The binder covers a patch of the target made largely of small or greasy side chains, many of them on helices, with acidic and basic residues set among them. A good partner must therefore fill shallow hydrophobic ground and also answer charges. The target is the BLUF domain-containing protein from Phenylobacterium zucineum; BLUF domains are known as flavin-binding sensors of blue light. Every structure here, and every gain, loss or tie, was computed, not measured.

Target sequence: MAPARRTDERPAPALQRLIYASAATPETAADMAGVLDDILQAGRACNAALGVTGALLVCDGWFLQLLEGPKESVRQVYGAVSSDRRHTDLRLIENRPAAVRQFGDWSLCCGVFRPDDEAFAGEPAMRDGFRPETLTPASSLGLLSILRDLQHGAGAGGLDSARPAA

Starting binder sequence: MSTVEILRLKKRGKRVYLVLVTDEEGEITMYKFYLEGSEEEGKKKILEFADKNFTEENKEKLKKLLQ

Backbone model:
């Protein structure tokens, strides 16, 4: 049986980072918990298989997502995301080469926030609800980093929704 | 030409300022500051860090954002 891959000749993979926002459809918003369970189960498996890492922030009916990995893998995952009927109004914020993974420990780090969550109290993008049109690549990464901080407590692994620690 | 942005957030009741520097190639560096005490004392600590660690251009951009 021929080996599927040769590890001794593998160059360091070039990384692509993709950040986008999208609106949950009304049906998705009506059952966000159920839809997220499905997204996380399938998304984590797909990402792991393709060497993709990332994060998903959910707030006020919007998704903000980051994908990191080999360029072809990121393209494949984004293709599936683009055709997913559970959201609309897809807005690409960043698609470029990246030097390092920001979420390398997670196939998909996820957090769900209320619009009035204290974490965002001083942030203009969150003042009157989540407004993705005001986001830059830097501010998107900054908001997503909150998920990483919340997950670094006990049990970090990207499986739980972000919540204030007890 | 690089850009500098700030996010003013909270984590577990503590104020956190994220200073985000995007270089000319689009690479983002994030500096995290936990602010204790007054807003003005926190800004002073951020600027002291920037005096030692930022280019003059980025330090000036940061000063304008913190005013």

In the starting model, binder strand 1 did much of the work. L7 lay against target E123, S139 and G142, L9 against F120 and I146, and K10 against E118, while the side chain of E5 hydrogen-bonded to T136. On strand 3, I28 covered P137, A138 and L141, M30 touched S145, and K32 formed a salt bridge with D149. Each round below mutated the running best, which changed only when a variant was predicted to beat it.

The first round combined K10->R/K11->L/G37->N. With the running best as the baseline, this set was predicted to lower affinity for the target greatly, so the starting design stayed. K10 had rested on target E118 and K11 on D149, while G37, in a loop, had no steady contact. The variant could not be placed reliably on the target, so its contacts cannot explain the loss or assign blame.

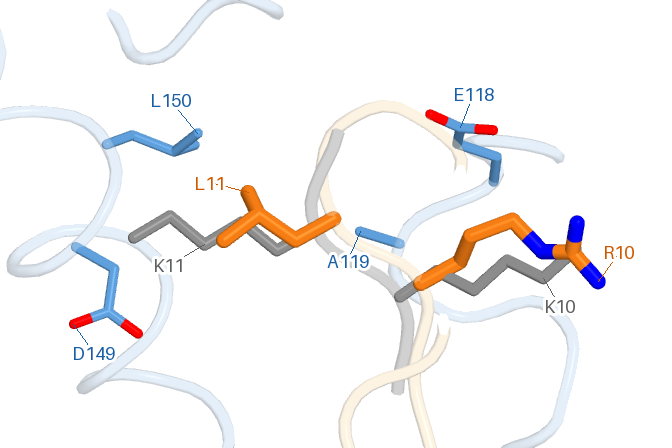
K10->R and K11->L laid onto the earlier design's pose, with the old side chains gray, the new ones orange and target residues E118, A119, D149 and L150 blue. Only one of the repeated predictions is pictured each time, with dashes for its possible hydrogen bonds; the text counts only contacts that most of the models share.

The second round tried L20->H/T22->M/E27->W. Following these mutations, the target was predicted to be bound far worse than by the running best, which was kept. L20 had covered target A138, T22 had only grazed it, and the side chain of E27 had hydrogen-bonded to the backbone of A99. Polar histidine may have suited A138 less well than greasy leucine, but the three changes were not separated.

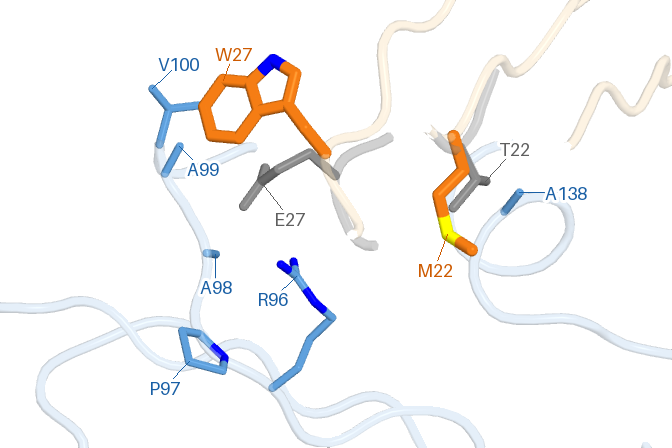
E27->W and T22->M laid onto the earlier design's pose, near target residues R96, P97, A98, A99, V100 and A138.

Next came M30->Y alone, on strand 3. Predicted engagement of the target by the M30->Y variant waned sharply, and the running best was unchanged. Methionine had sat against target S145. The larger, aromatic tyrosine was perhaps too bulky there, though the model gave no trustworthy new contacts to confirm it.

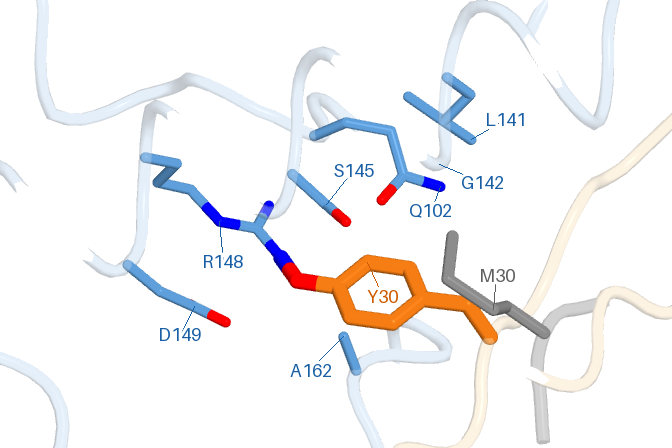
M30->Y beside target residues Q102, L141, G142, S145, R148, D149 and A162.

The following round joined K10->R/K14->R/G37->N. Relative to the running best, the set was predicted to make the interaction with the target plainly stronger, and all three mutations were carried forward. R10 kept the contact with target E118 and the backbone pairing with A119, and its side chain now touched A119 too. Positions 14 and 37 had no steady contact before or after, and L9 lost F120. The contacts point to R10 but do not prove its share.

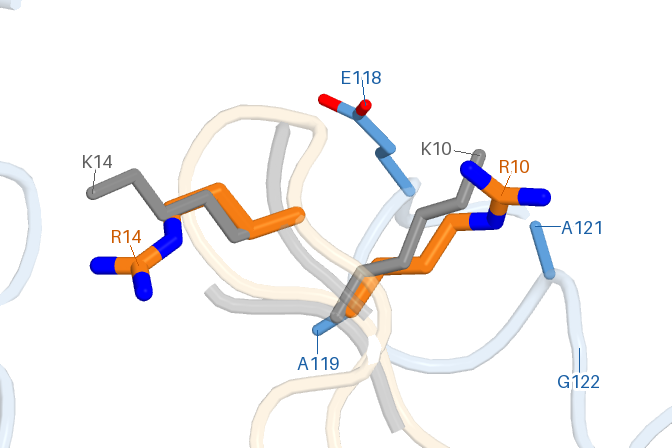
K10->R and K14->R near target residues E118, A119, A121 and G122.

K11->L was then tested by itself. In silico, the K11->L variant's affinity improved plainly over the running best, and L11 was carried forward. Lysine had rested on target D149; leucine kept that contact and added I146. A greasy side chain probably suits I146 better than a charged one.

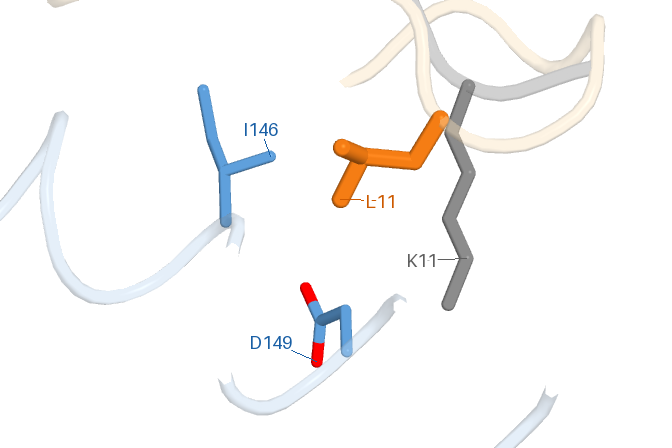
K11->L beside target residues I146 and D149.

The next single mutation was R10->L, on the same strand. With the running best as the baseline, R10->L was predicted to lower affinity for the target greatly, so R10 stayed. Arginine had lain against target E118, and leucine cannot offer its positive charge to that acidic residue, a likely reason for the loss. No dependable placement was found for the variant.

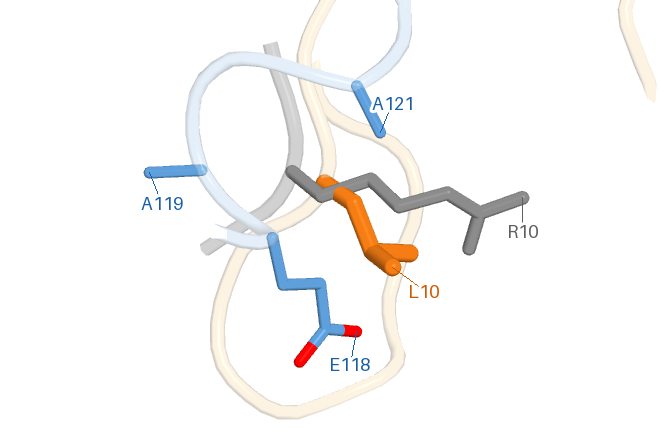
R10->L laid onto the earlier design's pose, near target residues E118, A119 and A121.

Another round combined L11->I/L18->T/N58->D. Following these mutations, the target was predicted to be bound plainly better than by the running best, and all three were carried forward. I11 kept both target contacts, I146 and D149, while T18 touched G142 less than leucine had. D58, like N58, had no steady contact. Elsewhere, L7 gained E123, and R12 settled on L150, with its side chain hydrogen-bonding to that residue's backbone. Which mutation brought the gain is unresolved.

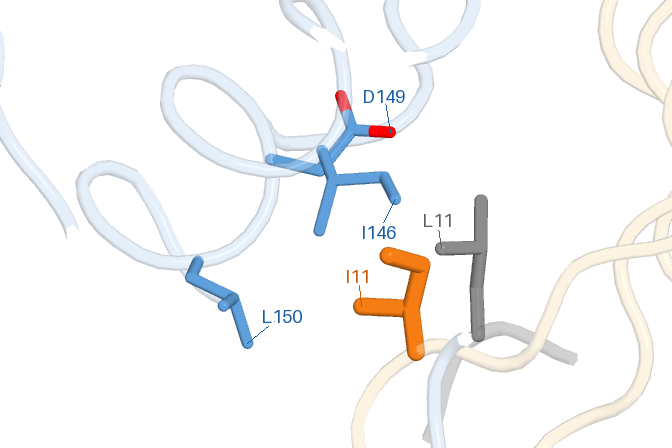
L11->I beside target residues I146, D149 and L150.

M30->L/K32->Y/N37->G followed. Predicted engagement of the target by this variant waned plainly, and the running best was retained. L30 exchanged target S145 for L141. K32 had held a salt bridge with D149 and a hydrogen bond to S145; Y32 instead hydrogen-bonded to R148. Losing the positive charge opposite D149 may have hurt, but M30->L changed at the same time. Position 37 again made no steady contact.

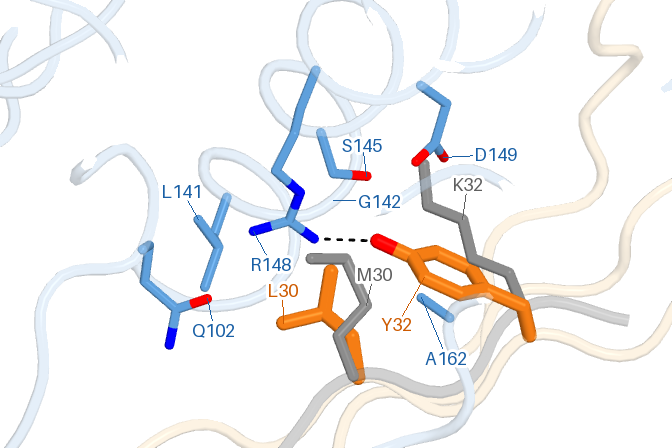
K32->Y and M30->L near target residues Q102, L141, G142, S145, R148, D149 and A162.

The next set was E5->N/L7->E/F49->Y. Relative to the running best, it was predicted to make the interaction with the target much weaker, and none of it was kept. E5 had hydrogen-bonded to target T136, L7 had covered E123, S139, G142 and L143, and F49 had touched A162. Glutamate at position 7 would bring a negative charge toward acidic E123, a plausible penalty, although the losses cannot be divided among the three.

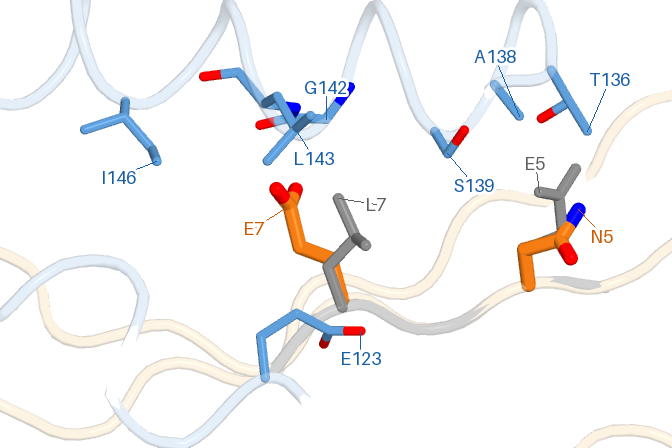
L7->E and E5->N laid onto the earlier design's pose, near target residues E123, T136, A138, S139, G142, L143 and I146.

I6->H/L7->Y/R12->Q was tried next. In silico, this variant's affinity declined greatly relative to the running best, which stood. I6 had only brushed target E123, whereas L7 had its broad contact and R12 had reached L150 and G153. Glutamine lacks arginine's charge and length, and tyrosine is bulkier than leucine; either could matter, but the uncertain placement leaves the cause open.

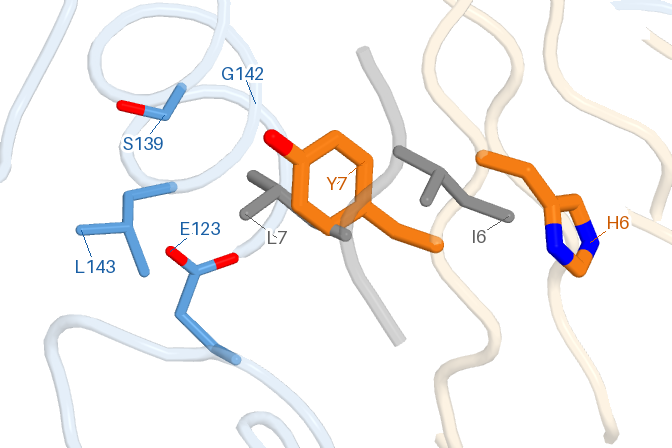
L7->Y and I6->H beside target residues E123, S139, G142 and L143.

The following round brought together L7->Y/R10->L/E27->D. With the running best as the baseline, the set was predicted to lower affinity for the target greatly, so it was dropped. It removed leucine from position 7 and the positive charge facing target E118. E27 had made a salt bridge with R96 and a side-chain hydrogen bond to the backbone of A99; aspartate keeps the charge but is shorter. R10->L had already failed alone, so it probably contributed here.

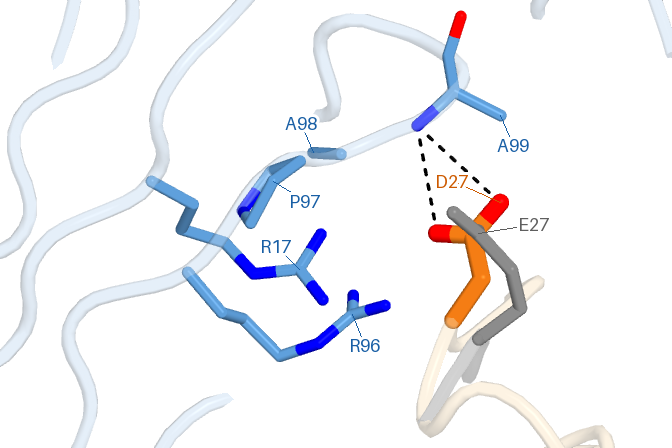
E27->D near target residues R17, R96, P97, A98 and A99.

L20->A/G26->N/I28->V came next. Following these mutations, the target was predicted to be bound far worse than by the running best, and the design was left as it was. A20 kept only a slight touch on target A138 and lost G142, while V28 lost P137 but held A138 and L141. N26 kept its backbone hydrogen bond to R96 and added side-chain contact there, yet E25 lost its own backbone bond to R96. Smaller greasy side chains probably covered less of the surface.

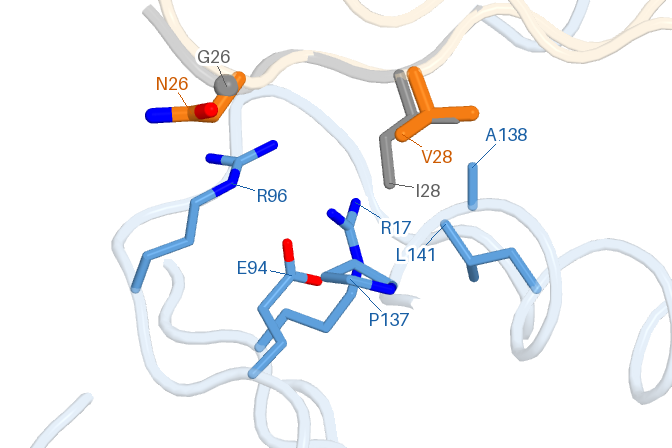
I28->V and G26->N near target residues R17, E94, R96, P137, A138 and L141.

K32->R was tested alone. Predicted engagement of the target by the K32->R variant waned plainly, so lysine remained. Arginine kept the salt bridge with target D149 and the hydrogen bond to S145, and added one to the backbone of S145. It also came close to R148, a like charge that may have offset those gains. Elsewhere, R8 lost its backbone pairing with E123, and I11 lost I146.

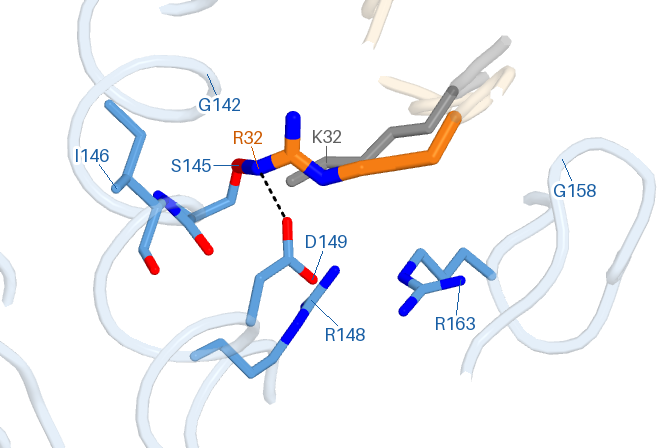
K32->R near target residues G142, S145, I146, R148, D149, G158 and R163.

The next round changed E27->Q only. Relative to the running best, E27->Q was predicted to make the interaction with the target neither stronger nor weaker, and E27 was kept. The salt bridge with target R96 disappeared, but glutamine's side chain hydrogen-bonded to the backbones of P97 and A99. Those polar contacts may have compensated for the lost charge.

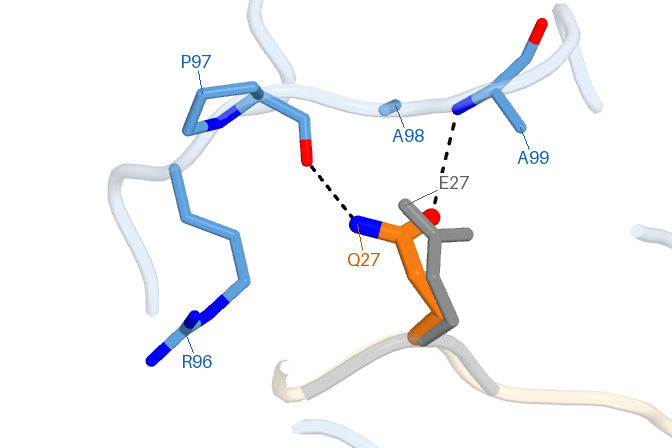
E27->Q beside target residues R96, P97, A98 and A99.

G26->Q was another single mutation. In silico, the G26->Q variant's affinity was on par with the running best, which was not replaced. The backbone hydrogen bond from position 26 to target R96 survived, and the new side chain rested on R96. That extra contact brought no predicted benefit, and the contacts do not show why.

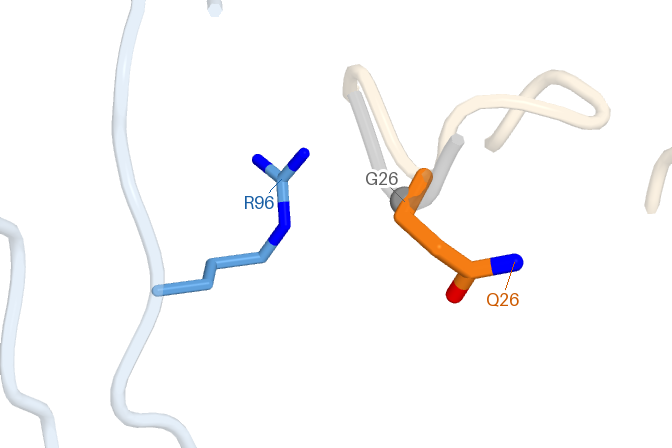
G26->Q beside target residue R96.

I6->R/L7->T/R10->M was then tried. With the running best as the baseline, the set was predicted to lower affinity for the target plainly, and it was not adopted. T7 kept only target G142, and M10 kept the backbone pairing with A119 but lost side-chain contact with E118 and A119. R6 still only skimmed E123. New contacts from E5, L9 and L20 did not make up the difference; the smaller residue at 7 and the lost charge at 10 are likely contributors.

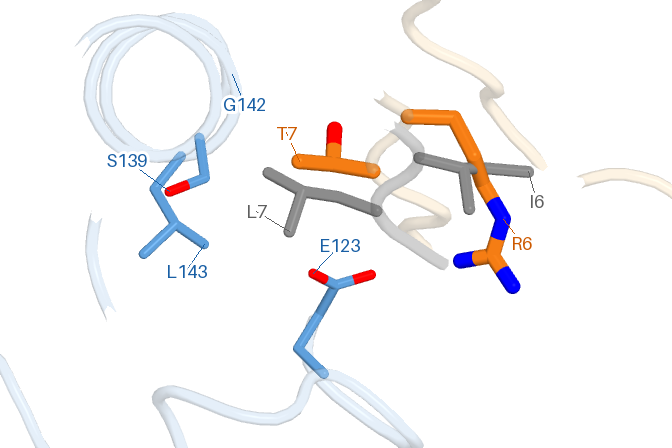
L7->T and I6->R near target residues E123, S139, G142 and L143.

The last round combined I11->V/E27->R/Y34->F. Following these mutations, the target was predicted to be bound as well as by the running best, so no change was made. V11 lost target I146 but kept D149 and reached L150 and A154. R27 had no steady contact, and F34 moved from R163 to A154. R14 gained a side-chain hydrogen bond to the backbone of G155, and L9 gained L143. Gains and losses may have balanced.

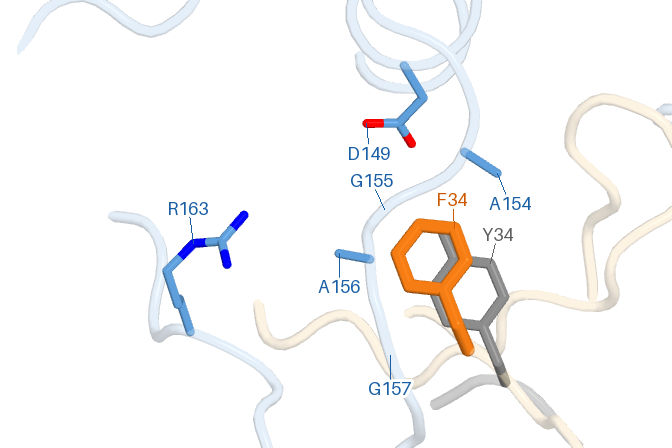
Y34->F near target residues D149, A154, G155, A156, G157 and R163.

The overall best was therefore the variant that introduced I11, T18 and D58, on top of R10, R14 and N37. It was predicted to bind far better than the starting design.

Final binder sequence: MSTVEILRLRIRGRRVYTVLVTDEEGEITMYKFYLENSEEEGKKKILEFADKNFTEEDKEKLKKLLQ

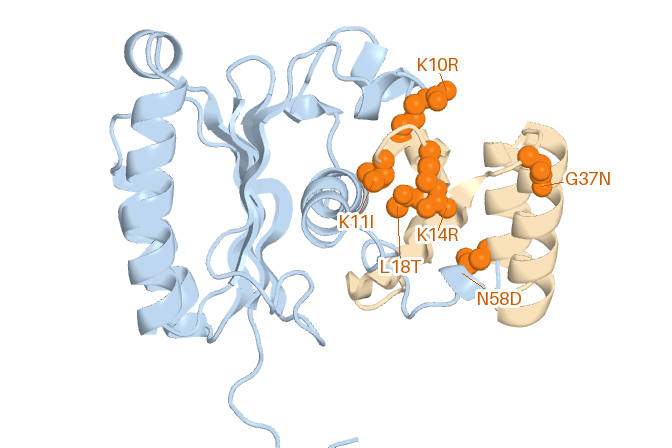
The whole final complex, with the target pale blue, the binder pale orange and the side chains that differ from the start shown as orange spheres.

For this target, the predictions favor a positive side chain at binder position 10, facing E118; arginine served well, and leucine alone was costly. Position 11 favors a greasy side chain near I146 and D149: leucine improved on lysine, and isoleucine and valine appeared in sets that held or raised predicted affinity. Position 32 favors lysine opposite D149, since even arginine was worse. Methionine is favored at 30, where tyrosine alone was poor.

Leucine at 7 and 20 and isoleucine at 28 look valuable for covering E123, P137, A138, L141 and G142, but their replacements were tested only in groups, so caution is due. The same doubt applies to E5 and R12. Positions 26 and 27 appear more tolerant: glutamine was neutral at each. Overall, the predictions advise against putting a negative charge near E123, removing the positive charges facing E118 and D149, or trimming the greasy side chains that cover the helices. They also caution that an added contact is not, by itself, a gain.